# Reshaping a helical minibinder against chorismate mutase

The target is chorismate mutase from Alphaproteobacteria.

Target sequence: MTELTKPDDCKSMEELRHQIDKLDIKIVKLLAKRSKFIDRATDLKSINGMPARIPDRIESVVSNAREAAQELDLDSDLVEKIWRILIEWSIQREAEIIREE

Starting binder sequence: NEEKAALNAFLTILIAMAYGNLQALQRRLARLSAEEAGAGKKEKKEIKKQKRKVRAYIRETRSQIRWAEEERRKLN

In silico complex, binder last:
Amino acid sequence: MTELTKPDDCKSMEELRHQIDKLDIKIVKLLAKRSKFIDRATDLKSINGMPARIPDRIESVVSNAREAAQELDLDSDLVEKIWRILIEWSIQREAEIIREE
Amino acid sequence: NEEKAALNAFLTILIAMAYGNLQALQRRLARLSAEEAGAGKKEKKEIKKQKRKVRAYIRETRSQIRWAEEERRKLN
């Protein structure tokens, strides 16, 4: 099932903006799904006595994101900056329930 | 141009998340300061250590906001 029109097939600025809006909604949906996994991680960390902030895990997540960026020909330094913001957001969400450190 | 619009929207989301992160960290620092005021000597030492870490995270978050806002500004 095709959800998005290809950029080259958009015939007007109005049509292109509509496709970008659809793409942005897909991004938000993925962030929402990620948040649900973060909430499950909080439950598991609570059971295991683990804190929200785990430095070695943070660096592993960043490394994986950088590798994925390279495979997709996307600036890996840009992706790292994005992911560190997302990771901190996740940590603060978890820290509302479990200890940060 | 159209890529700029998509990147602008994504950066706007990231900026909002980073400001939310900043506010959460500032609230944690305030809570640690209140706990410190009522704590014994041993507990104060541990709280001060935690506050130093939170201040470092605040500095990093501010740096992230500056970066994201500059990147968005470049798109105009």

The structures and binding effects described here are plausible, but all of them are computed predictions, not measurements.

## 1. Positions 2, 18 and 57

With Glu2→Asn, Ala18→Ser and Tyr57→Ala in place, binding to the target was predicted to be far weaker than for the template, which stayed unchanged. In the template, Glu2, near the start of the binder's first helix, lay against the target's Met13 and Leu16. Ala18, farther along that helix, just reached Ile85. Tyr57, on the second helix, packed against Arg53 and hydrogen-bonded to Glu101. The mutant had no reliable modelled placement, so its new contacts are unknown. Losing the large aromatic ring at 57 may have contributed, but the three changes came together.

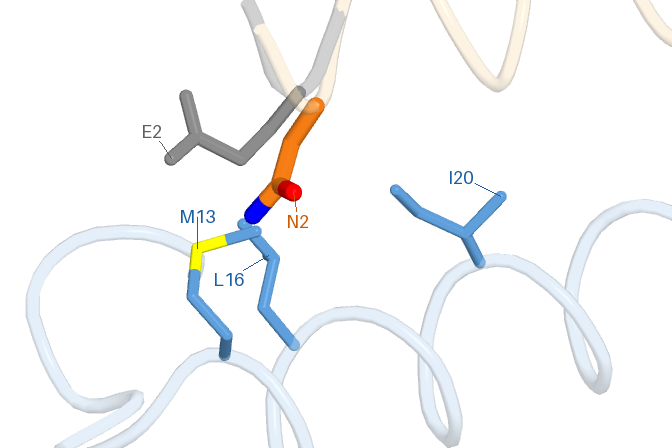
Glu2→Asn near the target's Met13, Leu16 and Ile20, laid onto the earlier pose, with the old side chain gray, the new one orange and the target's residues blue. Dashes in these pictures mark polar contacts in a single prediction; a bond that most other predictions lack is treated as absent in the text.

## 2. Positions 17, 24 and 28

Introduced into the template, Met17→Leu, Ala24→Thr and Arg28→Asn produced a large predicted loss in binding to the target, and none was kept. All three sit on the binder's first helix. Met17 had packed against the target's Leu86 and Trp89, Ala24 against Gln92, and Arg28 had formed a salt bridge with Glu100. Asparagine cannot supply that positive charge, but leucine is still nonpolar and threonine is only modestly larger than alanine. With no trustworthy pose for the mutant, the contacts do not show which change mattered.

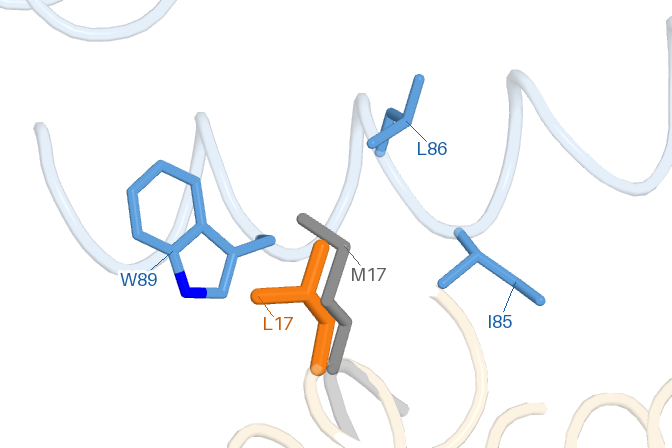
Met17→Leu beside the target's Ile85, Leu86 and Trp89.

## 3. Positions 10 and 64

Binding of the target by this binder after Phe10→Ile and Gln64→Leu was predicted to improve, and both changes entered the template. On the first helix, Phe10 had packed against the target's Ile27 and Ile82; the smaller Ile10 kept only a light touch on Ile27. On the second helix, Gln64 had met Ile85, while Leu64 met both Lys81 and Ile85. The binder's Ala18 also settled against Ile85. The fuller contact around 64 may have outweighed the loss at 10, though the pair was not separated.

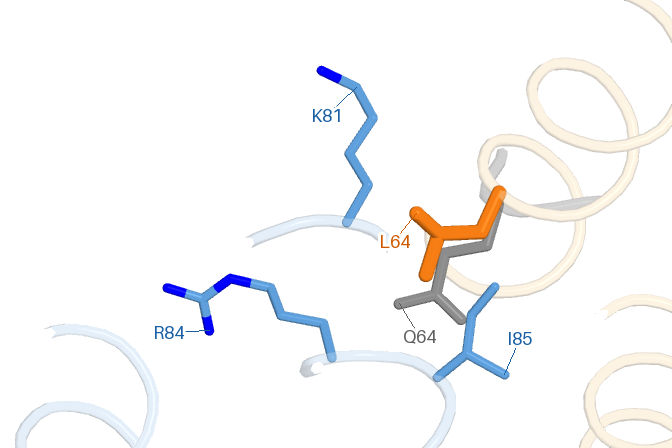
Gln64→Leu beside the target's Lys81, Arg84 and Ile85.

## 4. Positions 9, 14, 28 and 57

If Ala9→Arg, Leu14→Glu, Arg28→Asp and Tyr57→Trp were introduced into the binder, binding to the target was expected to weaken greatly; the template was retained. Ala9 had only grazed the target's Asp24, and Leu14 had packed against Ile82 and Ile85. Arg28 had paired with Glu100, and Tyr57 had rested on Arg53. The mutant's pose was too uncertain to reveal replacement contacts. A likely problem was Glu14, which put a negative charge where the binder had met two nonpolar isoleucines.

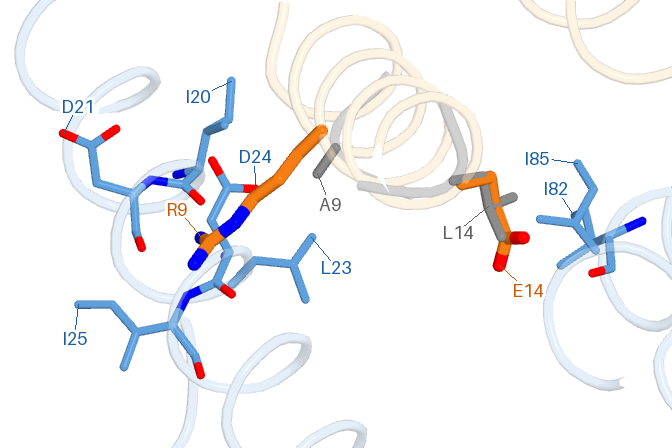
Leu14→Glu and Ala9→Arg near the target's Ile20, Asp21, Leu23, Asp24, Ile25, Ile82 and Ile85, laid onto the earlier pose.

## 5. Positions 2, 17 and 57

Binding-wise, the Glu2→Phe, Met17→Tyr and Tyr57→Arg mutant was predicted to be severely impaired, so the template did not change. Glu2 no longer had a lasting contact with the target in this template. Met17 still packed against the target's Leu86 and Trp89, and Tyr57 against Arg53. The model could not place the mutant with confidence. Neither the old contacts nor the side chains' general chemistry explain so large a loss.

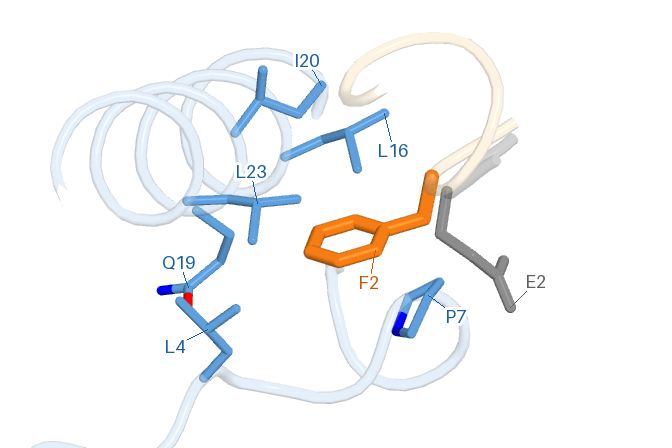
Glu2→Phe near the target's Leu4, Pro7, Leu16, Gln19, Ile20 and Leu23.

## 6. Positions 9, 25 and 64

For Ala9→Met, Leu25→Phe and Leu64→Gln, the predicted change in binding was close to none, and the template was left alone. On the first helix, Met9 packed against the target's Asp24, which Ala9 had merely brushed, and Phe25 made firmer contact with Glu88 and Gln92 than Leu25 had. On the second helix, Gln64 kept Ile85 but gave up Lys81. Elsewhere, the binder's Asn21 lost its side-chain hydrogen bonds to the backbone of Ile85 and Trp89, and Ala18 left Ile85. These gains and losses may have roughly cancelled.

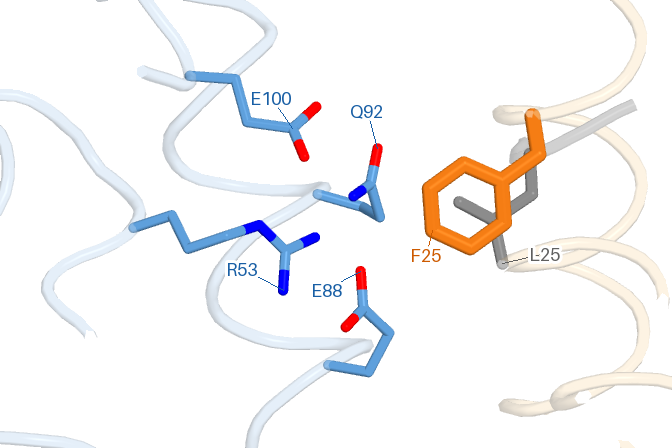
Leu25→Phe near the target's Arg53, Glu88, Gln92 and Glu100.

## 7. Positions 2 and 67

With Glu2→Leu and Trp67→Lys in place, binding to the target was predicted to be far weaker than for the template, which was kept. Glu2 had no steady target contact to lose. Trp67, on the second helix, had packed against the target's Leu78 and Lys81. The mutant's pose was unreliable, but Lys67 probably suited this spot poorly: it replaced a broad aromatic side chain with a positive charge close to another lysine.

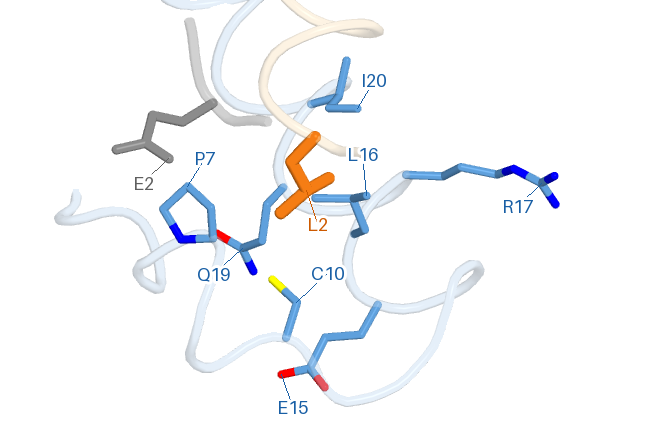
Glu2→Leu near the target's Pro7, Cys10, Glu15, Leu16, Arg17, Gln19 and Ile20, laid onto the earlier pose.

## 8. Positions 2, 14 and 25

Introduced into the template, Glu2→Phe, Leu14→Ala and Leu25→Phe produced a predicted gain in binding to the target, and all three were carried forward. Phe2 packed against the target's Pro7, Leu16, Gln19 and Ile20, where Glu2 had held nothing steadily. The smaller Ala14 kept Ile85 but lost Ile82, while Phe25 pressed more fully on Glu88 and Gln92. The binder's Arg28 no longer packed against Glu100. The new nonpolar contact at 2 is a plausible source of the gain, but the changes were not tested singly.

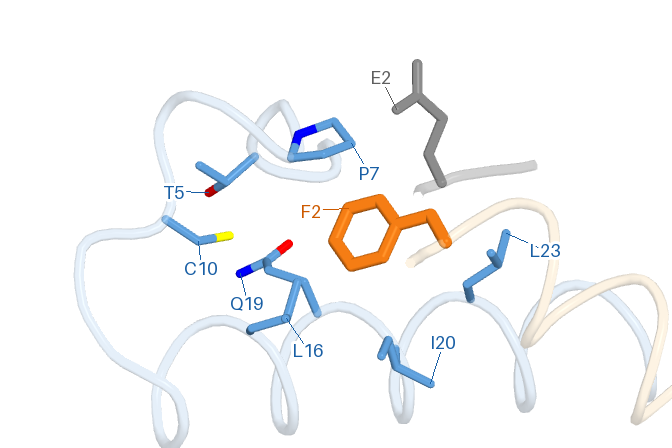
Glu2→Phe near the target's Thr5, Pro7, Cys10, Leu16, Gln19, Ile20 and Leu23.

## 9. Positions 17, 24, 57 and 64

Binding of the target by this binder after Met17→Tyr, Ala24→Ser, Tyr57→Arg and Leu64→Gln was predicted to improve, and the mutant became the template. Tyr17 kept the target's Leu86 and Trp89 and added Leu31. Ser24 still packed against Gln92. Arg57 sat near the like-charged Arg53 but formed a salt bridge with Glu101. Gln64 retained Ile85 without Lys81, and the binder's Ala18 lost Ile85. The added contacts at 17 and 57 may have outweighed these losses, though their shares are unknown.

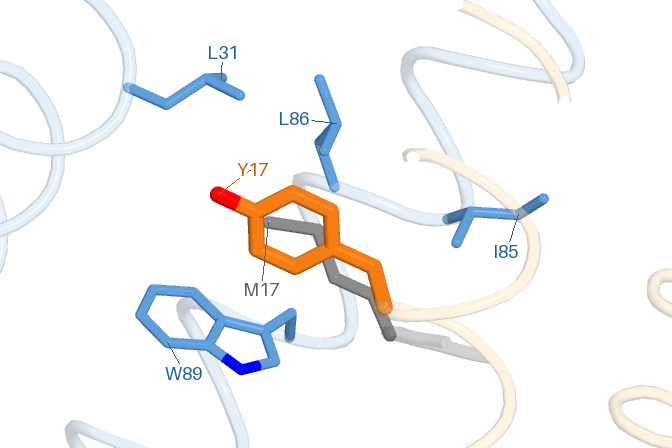
Met17→Tyr beside the target's Leu31, Ile85, Leu86 and Trp89.

## 10. Positions 2 and 28

If Phe2→Lys and Arg28→Asn were introduced into the binder, binding to the target was expected to weaken greatly, and neither was adopted. Phe2 had packed against the target's Pro7, Leu16 and Ile20; Lys2 kept only Pro7. Arg28 had combined a hydrogen bond to Gln92 with a salt bridge to Glu100, and Asn28 kept only the hydrogen bond. A charged lysine was probably a poor substitute for phenylalanine among these nonpolar residues, although the second change clouds the comparison.

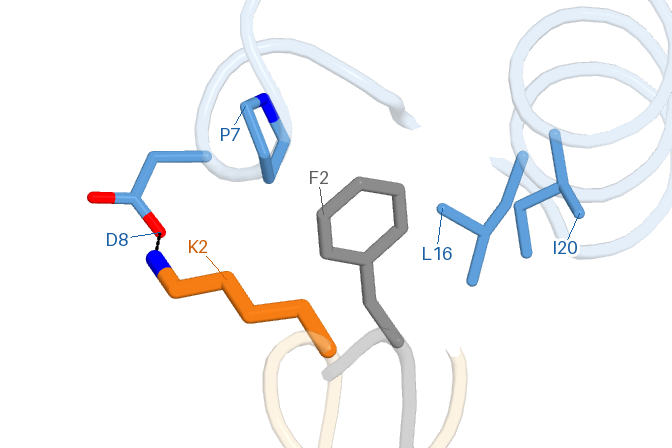
Phe2→Lys near the target's Pro7, Asp8, Leu16 and Ile20.

## 11. Positions 13, 28 and 57

Binding-wise, the Ile13→Val, Arg28→Tyr and Arg57→Lys mutant was predicted to be severely impaired, and the template stood. Val13, on the first helix, still packed against the target's Leu31. Tyr28 lost both the hydrogen bond to Gln92 and the salt bridge to Glu100. Lys57 paired with Glu100 instead of Glu101 and no longer packed against Arg53, while the binder's Phe2 lost Leu16. Contacts shed at several places may together account for the drop.

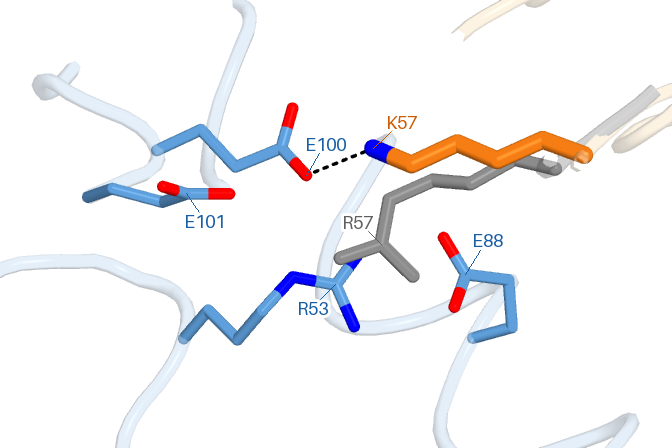
Arg57→Lys near the target's Arg53, Glu88, Glu100 and Glu101.

## 12. Positions 7, 11, 17 and 64

For Leu7→Asp, Leu11→Gly, Tyr17→His and Gln64→Lys, the predicted change was a large decrease in binding, and the template was unchanged. Leu7 had packed against the target's Leu78, which Leu11 lightly touched. Tyr17 had covered Leu31, Leu86 and Trp89, and Gln64 had met Ile85. No dependable pose emerged for the mutant. Asp7 was a likely liability, since it placed a charge where two leucines had met.

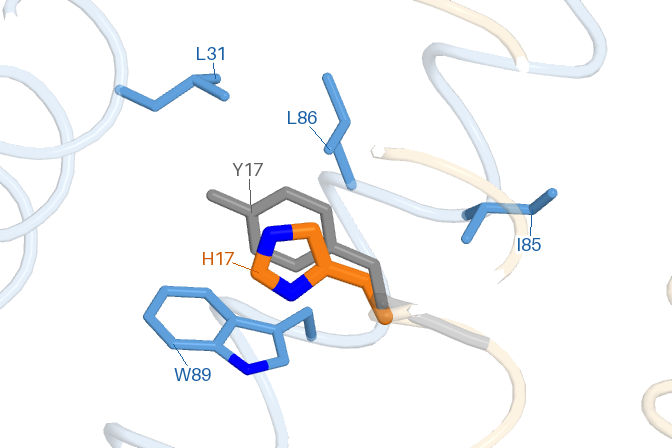
Tyr17→His near the target's Leu31, Ile85, Leu86 and Trp89, laid onto the earlier pose.

## 13. Positions 5, 21 and 57

With Ala5→Phe, Asn21→Arg and Arg57→Asp in place, binding to the target was predicted to be far weaker than for the template, which was retained. Ala5 had packed against the target's Ile20. Asn21 had used its side chain to hydrogen-bond to the backbone of Ile85 and Trp89, while also packing against Glu88 and Trp89. Arg57 had paired with Glu101. The mutant's placement was uncertain, but Asp57 could not have kept that salt bridge, because it carries the same charge as Glu101.

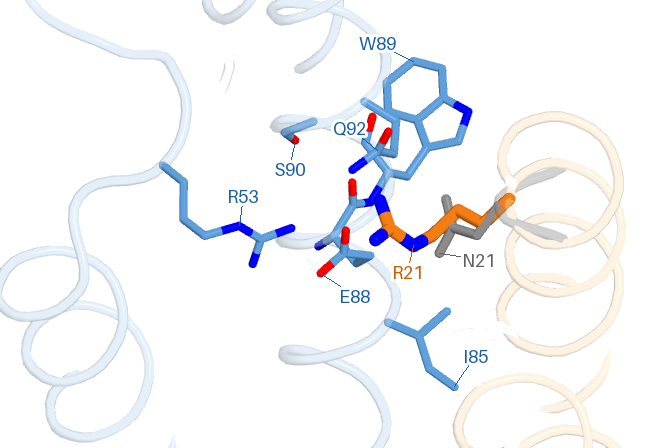
Asn21→Arg near the target's Arg53, Ile85, Glu88, Trp89, Ser90 and Gln92, laid onto the earlier pose.

## 14. Positions 2, 21 and 53

Introduced into the template, Phe2→Leu, Asn21→Arg and Lys53→Arg produced a large predicted loss in binding to the target, and none was carried forward. Leu2 stayed nonpolar but gave up the ring that had met the target's Pro7, Leu16 and Ile20. Lys53, on the second helix, had only skimmed Glu101, and arginine preserved its charge. At 21, a longer, charged side chain again replaced the asparagine bonded to the backbone of Ile85 and Trp89. That swap is a reasonable suspect, but the pose was too unsure to settle it.

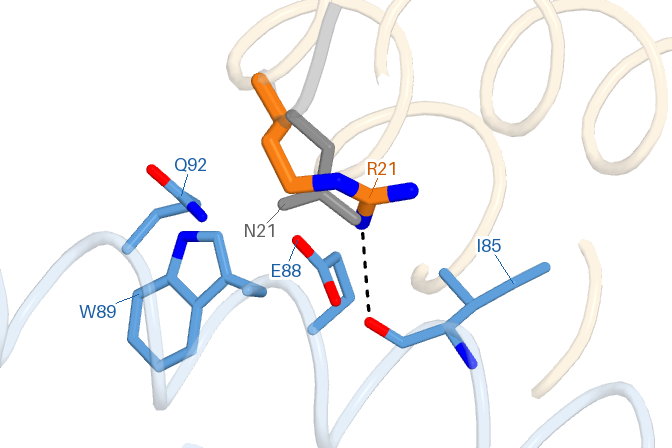
Asn21→Arg near the target's Ile85, Glu88, Trp89 and Gln92.

## 15. Positions 14, 28 and 64

Binding of the target by this binder after Ala14→Trp, Arg28→Gln and Gln64→Met was predicted to deteriorate sharply, so the template remained. Ala14 had packed against the target's Ile82, Arg28 had bonded to Gln92 and Glu100, and Gln64 had met Ile85. The model gave no firm placement for the mutant. Trp14 may simply have been too bulky for a site where alanine already made contact.

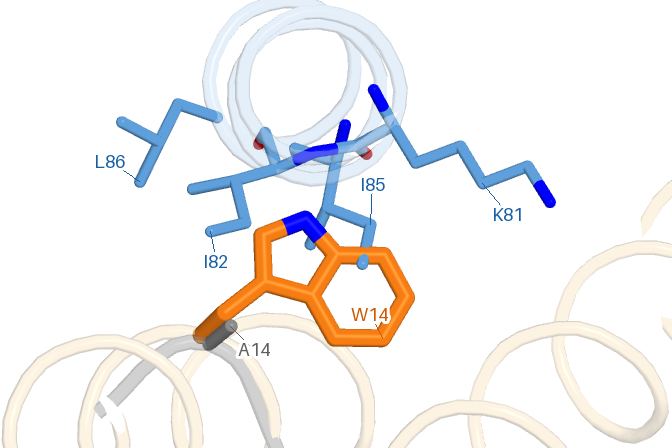
Ala14→Trp near the target's Lys81, Ile82, Ile85 and Leu86, laid onto the earlier pose.

## 16. Positions 13, 27 and 64

If Ile13→Glu, Arg27→His and Gln64→Tyr were introduced into the binder, binding to the target was expected to weaken greatly; the template was kept. Ile13 had packed against the target's Leu31, Arg27 had come only marginally close to Glu96, and Gln64 had met Ile85. The mutant's contacts could not be read with confidence. Glu13 probably hurt by setting a charge against nonpolar Leu31.

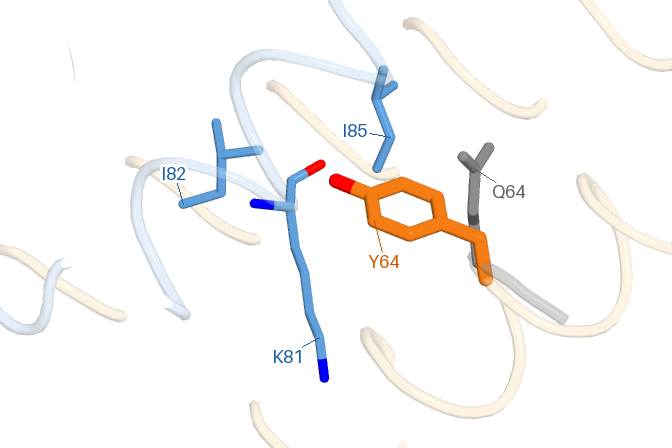
Gln64→Tyr near the target's Lys81, Ile82 and Ile85, laid onto the earlier pose.

## 17. Positions 9, 28 and 70

Binding-wise, the Ala9→Asn, Arg28→Asn and Glu70→Arg mutant was predicted to be improved, and it replaced the template. Asn9 packed against the target's Asp24 and hydrogen-bonded to it, where Ala9 had made only slight contact. Asn28 gave up the salt bridge to Glu100 and barely reached Gln92. Position 70, on the second helix, had no steady target contact before or after. The new polar contact at 9 is the likeliest source of the gain, though it was not isolated.

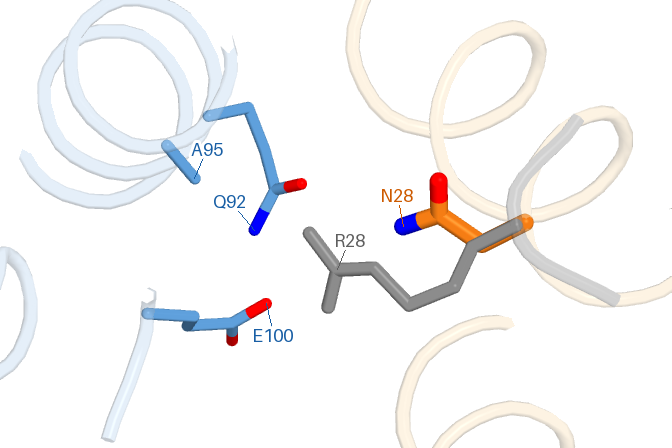
Arg28→Asn near the target's Gln92, Ala95 and Glu100.

## The final design

The last mutant was the best design overall, with predicted binding far stronger than that of the starting binder.

Final binder sequence: NFEKAALNNILTIAIAYAYGNLQSFQRNLARLSAEEAGAGKKEKKEIKKQKRKVRARIRETRSQIRWAERERRKLN

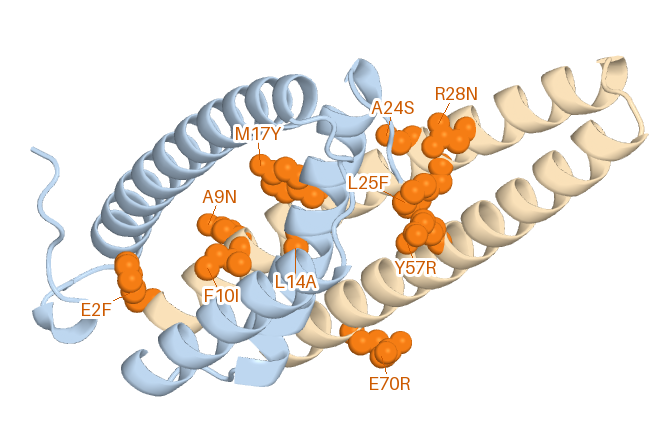
The whole final complex, with the target pale blue, the binder pale orange and the side chains that differ from the start shown as orange spheres.

## What this target wants from a binder

The predictions favor a mostly nonpolar first helix with a few well-placed polar groups. Position 2 favors phenylalanine, against the target's Pro7, Leu16, Gln19, Ile20 and Leu23. Position 17 favors tyrosine, against Leu31, Leu86 and Trp89. Yet both changes also appeared in a mutant with a large predicted loss, so their value seems to depend on the surrounding sequence.

Small alanines at 5 and 14 and nonpolar residues at 7 and 13 fit the final interface. Bulk at 5 or 14, or acidic groups at 7, 13 or 14, appeared only in mutants predicted to bind far worse. Asn21 is worth keeping for its bonds to the target's backbone: both mutants with arginine there fell sharply, though other changes came along. Asn9 suits Asp24, and Phe25 covers Glu88 and Gln92.

On the second helix, Trp67 favors the surface formed by Leu78, Lys81 and Ile82. Positive charges at 53 and 57 can pair with the target's acidic Glu100 and Glu101, but lysine did not prove an equal stand-in for arginine at 57. Position 64 is less clear: glutamine and leucine both appeared in improved designs, whereas lysine, methionine and tyrosine appeared only in losing combinations. Position 28 is also unsettled, since asparagine occurred in both poor mutants and the best one. Because changes were nearly always grouped, these are leanings to test one at a time, not rules.